The target is the signal transduction histidine kinase dimerisation/phosphoacceptor domain-containing protein from Chryseolinea, possibly just one domain of it.

Target sequence: MLNTSQNEDYQKALNHLAFSISHRFRKPIATMLGLLELIRLDLLKEHEHAQAILDLRICLDELDRYTRELGCLIHREQIKVTGCGGSID

Starting minibinder: MKKERLKAIAAEIIRSFFAGVNNYDEERVNEFVEKLKEEFPEEKEVVEKMGEIAKKHGEKLENLPGFDPEKAIEILNEKFEEIRKVLEEEIKKN

Structure prediction before any mutation:
């Protein structure tokens, strides 16, 4: 069971994680949705379609990287909370 | 062609939102809108209407408490729909 100080540290880690998700993921998602909207409404000039596809791929690669980084962060925080500091799980 | 200019305005407004989604700054949006009015002097009212839509939804995104991705997507889709409606109405006028 977490004591008061450990619980406060846990809440800070959750708040940092929530902030990271809210800000790191929002831009590539909004960019992808906006690019798809430009395509749906036929607002891209003919020569711009290839670049839009590349930009969509860039956004997906960013999300993949952020997802992997988040997974690593969660793993490190789980080790701290379980009391295994520096030892195997 | 007037239709193509209206489409260009909508495209620029949609693209400008990408840059501001995490760091909404009303002053930067106002500066962008003023520059866009200079580029499209005959369509200033359309630029202003679409700019107000972008500002409204940027404020909604900025004011979201915590992590709520479903609400963020809803706000973005509302913005795109409102821009689409203005574009279609203006094309019909001209």
């Amino acid at each position: 069971m977490l004591n008061t100080s450990q619980n406060e540290d846990y809440q800070k880690a959750l708040n940092h994680l929530a902030f990271s998700i809210s800000h790191r993921f929002r831009k590539p998602i909004a960019t992808m949705l906006g690019l798809l909207e430009l395509i749906r409404l036929d607002l891209l000039k003919e020569h711009e379609h290839a670049q839009a596809i590349l930009d969509l791929r860039i956004c997906l690669d960013e999300l993949d990287r952020y997802t992997r980084e988040l997974g690593c962060l969660i793993h490190r925080e789980q080790i701290k909370v379980t009391g295994c500091g520096g030892s195997i799980d | 062609m007037k239709k193509e200019r209206l489409k260009a305005i909508a495209a620029e407004i949609i693209r400008s939102f990408f840059a501001g989604v995490n760091n909404y700054d009303e002053e930067r949006v106002n500066e962008f809108v003023e520059k866009l009015k200079e580029e499209f002097p005959e369509e200033k009212e359309v630029v202003e209407k679409m700019g107000e839509i972008a500002k409204k939804h940027g404020e909604k995104l900025e004011n979201l408490p915590g992590f709520d991705p479903e609400k963020a997507i809803e706000i973005l889709n509302e913005k795109f729909e409102e821009i689409r409606k203005v574009l279609e109405e203006e094309i019909k006028k001209n």

The structures and binding effects below may be plausible, but all are computed rather than measured.

## Step 1: Arg15 and Phe80

How would you characterise the effect of R15L and F80M on binding? Very unfavourable: predicted binding suffers badly. The binder's Arg15 had formed a salt bridge with target Glu48, while its Phe80 lay against target Leu33, Gly34 and Glu37. Losing the charge or the ring could be responsible, but the variant has no reliable placement to inspect.

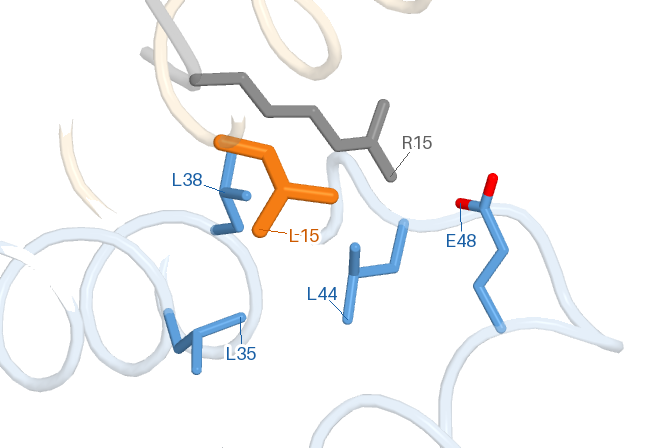
R15L beside target Leu38 and Glu48, with the old side chain gray, the new one orange and target residues blue. These views use one predicted model apiece and draw its polar contacts as dashes; the discussion ignores those that don't recur across predictions.

## Step 2: Ile14 and Asn22

True or false: I14L with N22D would boost affinity? False; predicted affinity goes down. The binder's Ile14 had touched target Gly34 and Leu38, and its Asn22 hydrogen-bonded to the backbone of target His23. Aspartate lacks asparagine's hydrogen-bond donor, which may matter, though the new contacts are uncertain.

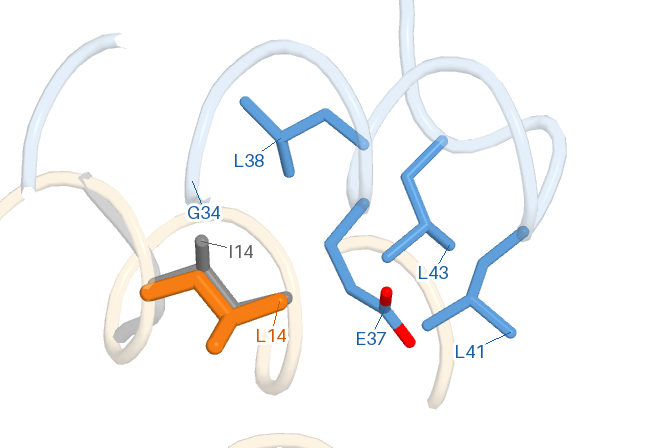
I14L near target Gly34 and Leu38.

## Step 3: Ala72

Does A72F bring stronger binding than the running best? Yes, stronger binding is predicted. Alanine here in the binder's fourth helix made no lasting contact, whereas phenylalanine reaches target Arg26 and Ile29. The ring probably covers their nonpolar carbons, which even arginine has. The swap is kept.

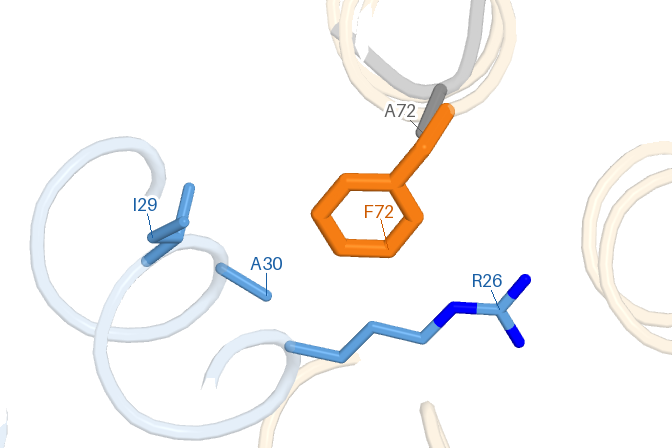
A72F beside target Arg26, Ile29 and Ala30.

## Step 4: Phe67, Leu76 and Phe80

What do F67V, L76F and F80K do to affinity? They lower it sharply in the prediction. The original binder residues met target Ser22, Ala30 and the patch around Gly34, respectively. A charged lysine probably suits that patch poorly, but with three swaps and no dependable complex, the blame cannot be assigned.

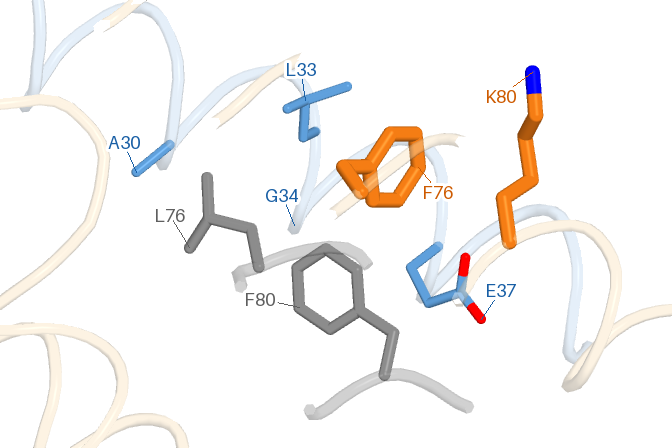
F80K and L76F laid onto the earlier design's pose, near target Ala30, Leu33, Gly34 and Glu37.

## Step 5: Phe18, Ala54 and Pro69

What is the effect of F18V, A54E and P69M? Favourable: modelled binding improves. The binder's Val18 touches target Ala30 and Thr31, where phenylalanine touched Thr31, Gly34 and Leu35. Its Met69 gains target Ile29, its Phe67 loses target Ser22, and position 54 stays out of contact. Better nonpolar fit is plausible, though no swap can be credited alone. All three join the running best.

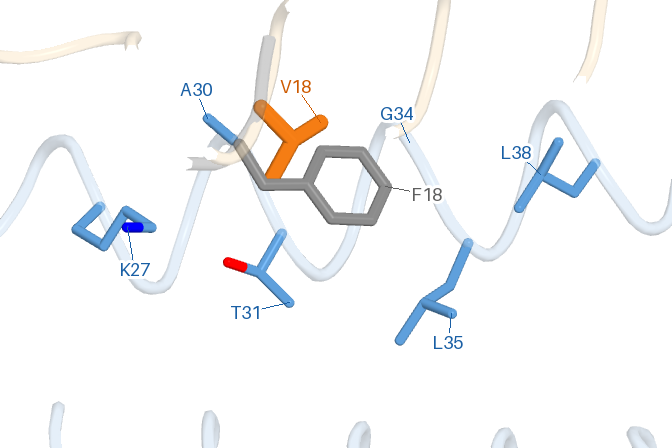
F18V among target Ala30, Thr31, Gly34 and Leu35.

## Step 6: Ile14 and Phe72

True or false: I14H with F72T would raise affinity? False; computed affinity plunges. Binder Ile14 had rested against target Gly34 and Leu38, and binder Phe72 against target Arg26 and Ile29. Both replacements are more polar and probably cover these surfaces poorly, although no trustworthy bound structure emerges.

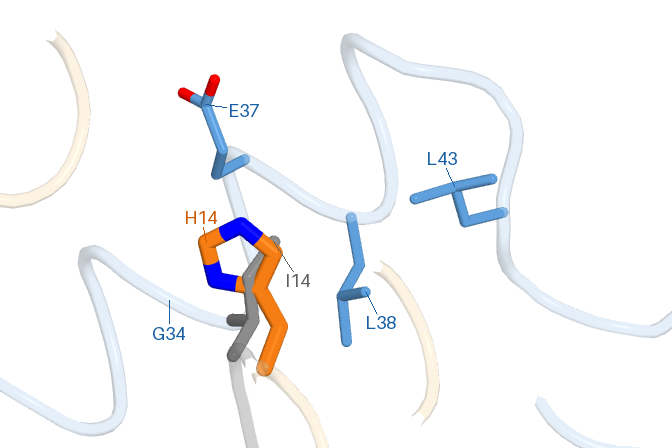
I14H near target Gly34 and Leu38.

## Step 7: Pro65

Does P65E bind more strongly than the running best? No; predicted binding is about the same. The binder loop loses a backbone hydrogen bond to target Arg26, and glutamate finds no regular partner, suggesting that bond is dispensable. Proline stays.

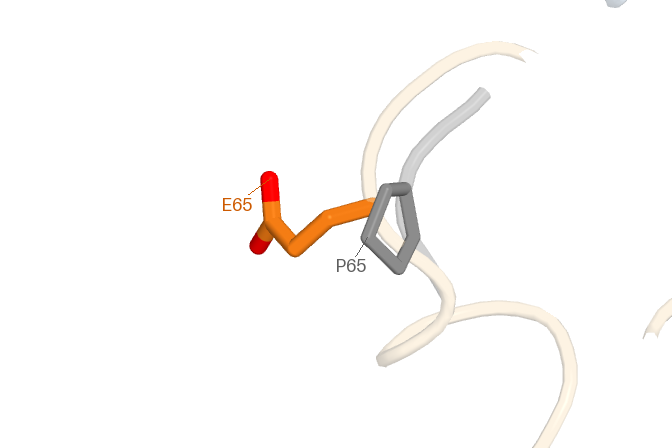
P65E, with no target residue close enough to draw.

## Step 8: Ala10 to isoleucine

What does A10I do to affinity? It lowers the predicted affinity. Alanine only grazed target Leu43, and isoleucine settles against it. However, binder Lys7 loses its salt bridge to target Asp42, and binder Val21 loses target Lys27. The extra bulk may shift how the first helix sits.

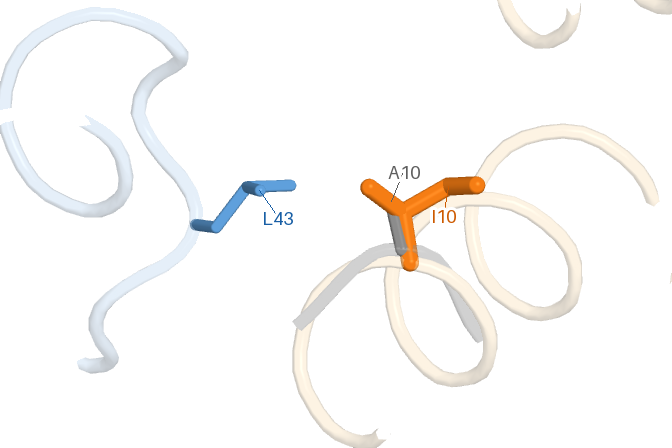
A10I beside target Leu43.

## Step 9: Ala10 to tyrosine

How does A10Y affect binding? Unfavourably: modelled binding suffers. Tyrosine reaches target Glu37, Leu41 and Leu43 and hydrogen-bonds to Glu37, which also gains a salt bridge from binder Arg84. Yet binder Lys7 again parts from target Asp42, and binder Ile73 from target Leu33. The added contacts apparently fail to repay the disruption.

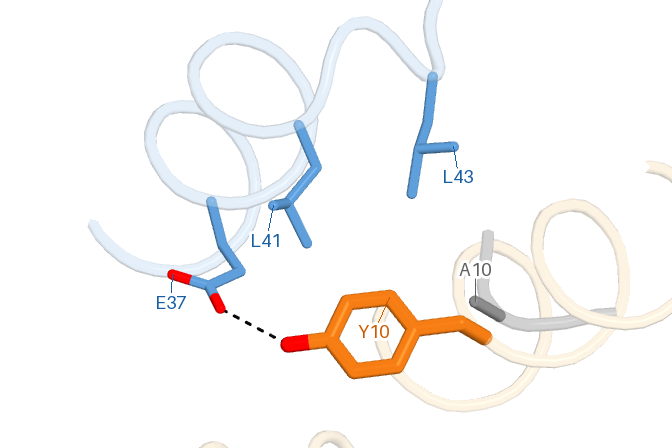
A10Y beside target Glu37, Leu41 and Leu43.

## Step 10: Lys7, Phe72 and Arg84

True or false: K7L, F72L and R84K would boost affinity? False; expected affinity falls steeply. The swaps remove the binder's charged partner for target Asp42 and its ring against target Arg26 and Ile29, and alter the residue touching target Leu41. Any could contribute, and the variant's position on the target is unresolved.

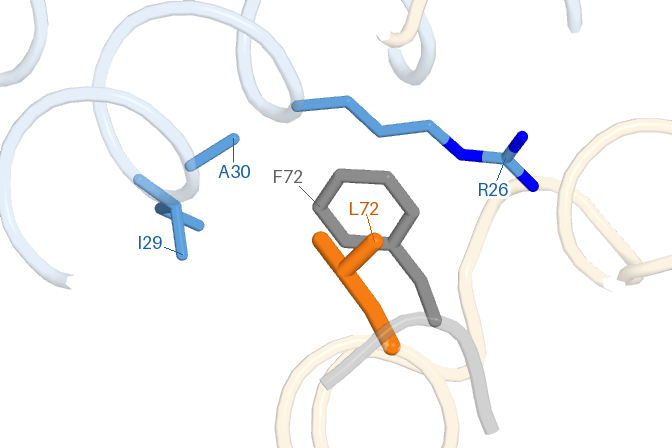
F72L near target Arg26, Ile29 and Ala30.

## Step 11: Gly66

Does G66V strengthen binding over the running best? No; computed binding roughly matches it. Valine keeps the binder loop's backbone hydrogen bond to target Ser22 and adds contact with target Ala18 and Phe19. The contacts don't explain why this brings no benefit. Glycine stays.

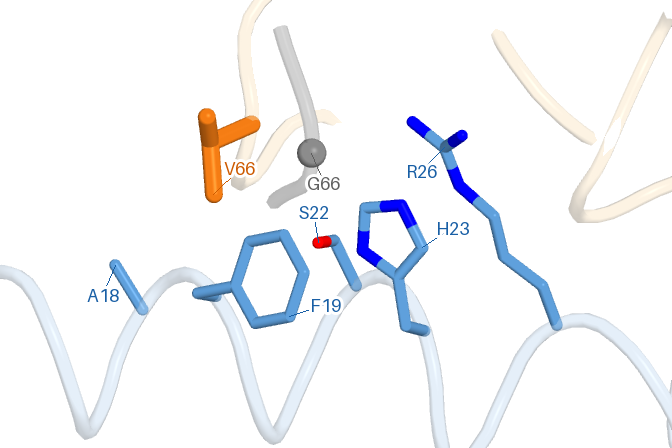
G66V near target Ala18, Phe19 and Ser22.

## Step 12: Lys7 and Asn22

What do K7P and N22V do to affinity? They are predicted to lower it greatly. Proline cannot form lysine's salt bridge to target Asp42 and may distort the binder's helix, while valine's side chain cannot hydrogen-bond to target His23. These remain inferences, since no convincing complex forms in the model.

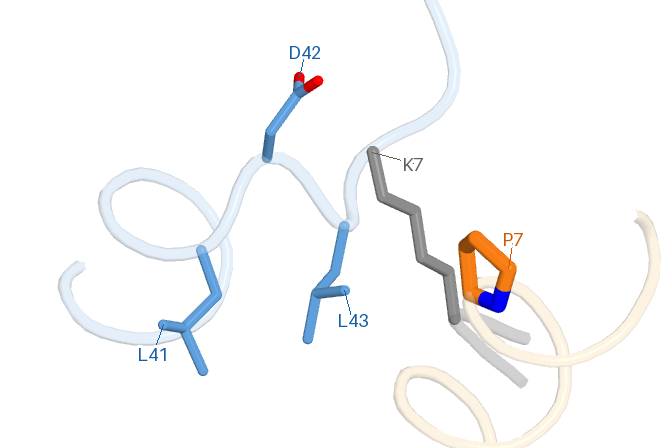
K7P laid onto the earlier design's pose, near target Leu41, Asp42 and Leu43.

## Step 13: Ala19, Gly66 and Glu81

How would you describe the effect of A19G, G66V and E81Q? Unfavourable: predicted binding suffers. On the binder, position 19 still skims target Lys27, Val66 meets target Ala18 and Ser22, and position 81 loses a faint contact with target Arg40. G66V alone was neutral, so suspicion falls on its companions; glycine may loosen the first helix.

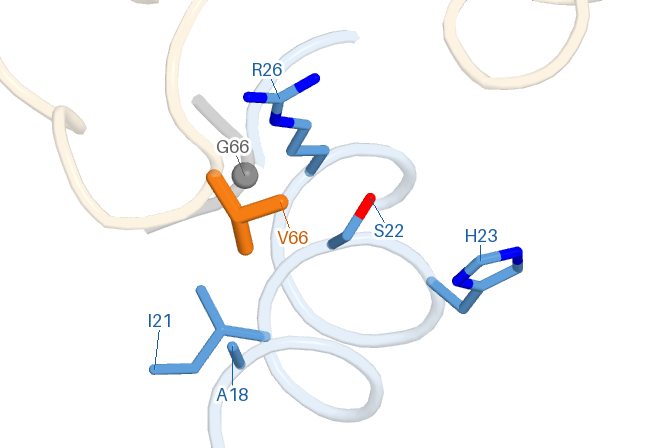
G66V near target Ala18 and Ser22.

## Step 14: Phe80 and Arg84

True or false: F80L with R84I would increase affinity? False; modelled affinity drops. Binder Ile84 keeps target Leu41 and removes a positive charge near target Arg40, which sounds helpful. But binder Leu80 no longer reaches target Gly34, where a flat ring may fit better. The binder's Lys7 and Ile73 also lose target Asp42 and Leu33.

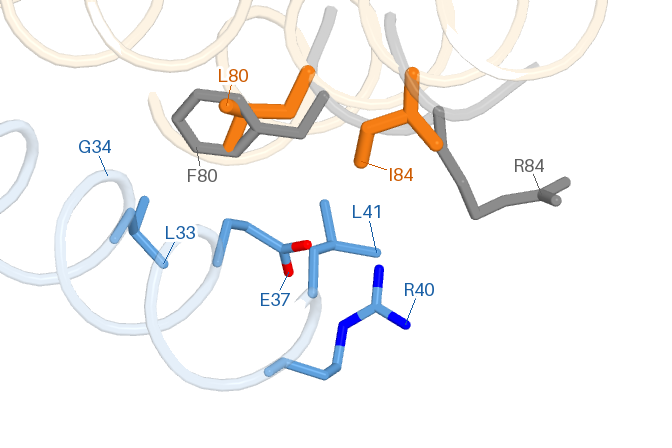
F80L and R84I near target Leu33, Gly34, Glu37, Arg40 and Leu41.

## Step 15: Ala10, Arg15 and Ala19

Do A10M, R15I and A19Y bring stronger binding than the running best? No, predicted binding weakens drastically. Binder Met10 reaches target Leu41 and Leu43, and binder Tyr19 hydrogen-bonds to target Asp55. Binder Ile15 keeps target Leu38 but forfeits the salt bridge to Glu48. That loss and the bulk at position 10 are both plausible causes.

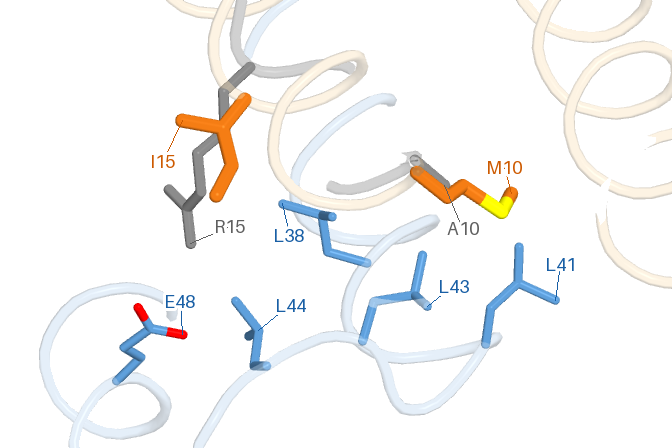
R15I and A10M near target Leu38, Leu41, Leu43 and Glu48.

## Step 16: Glu42 and Lys79

What do E42D and K79F do to affinity? They raise it, according to the prediction. Neither binder position holds a steady target contact before or after. Elsewhere, binder Met69 gains target Arg26, while binder Ile14 and Ile73 lose target Gly34 and Leu33. These shifts don't explain the gain, but both swaps enter the running best.

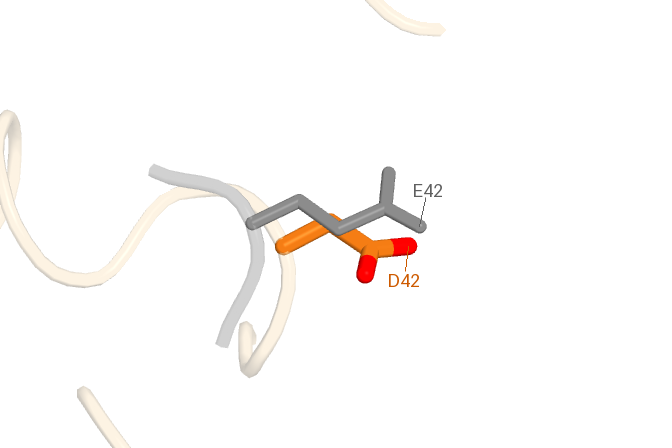
The binder's E42D, with no target residue near enough to draw.

## Step 17: Lys7

What is the effect of K7Y on binding? Strongly unfavourable: predicted binding suffers heavily. Lysine had paired with target Asp42 and leaned on Leu43, and with tyrosine the binder cannot be placed reliably. This lone swap suggests the positive charge matters, though the ring's bulk may hurt too.

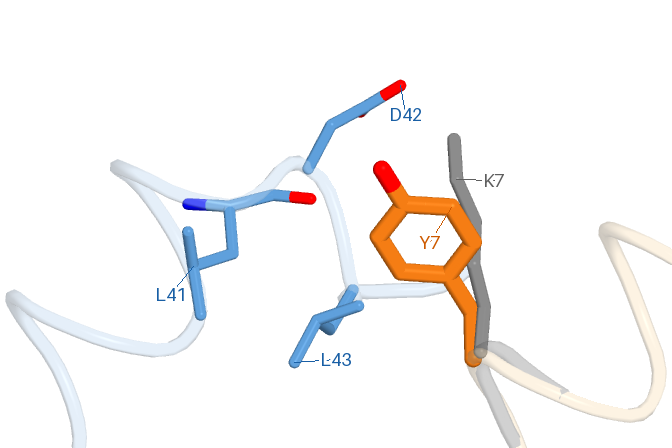
K7Y laid onto the earlier design's pose, near target Leu41, Asp42 and Leu43.

## What this target wants

The best design comes from step 16 and carries F18V, E42D, A54E, P69M, A72F and K79F. It has a confidently modelled interface and is predicted to bind far better than the start.

Final sequence: MKKERLKAIAAEIIRSFVAGVNNYDEERVNEFVEKLKEEFPDEKEVVEKMGEIEKKHGEKLENLPGFDMEKFIEILNEFFEEIRKVLEEEIKKN

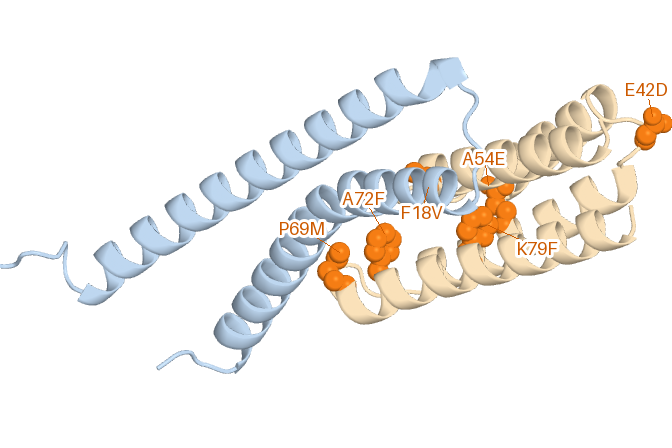
The final complex, with the target pale blue, the binder pale orange and side chains that differ from the start as orange spheres.

The predictions favor nonpolar side chains along the target helix from Arg26 to Leu38, supplied by the binder's Ile14, Val18, Val21, Met69, Phe72, Leu76 and Phe80. The ring at 72 has the clearest support, having helped on its own. Every variant replacing Ile14 or Phe80 fared worse, though always alongside other swaps.

They also favor keeping the binder's Lys7 and Arg15 opposite target Asp42 and Glu48, and its Asn22 as a hydrogen-bond partner for the backbone of target His23. Of these, only Lys7 was changed alone.

The changes to avoid, on this evidence, are removing those charges, making the nonpolar face more polar and enlarging binder Ala10, where bigger side chains add contacts yet lower predicted affinity.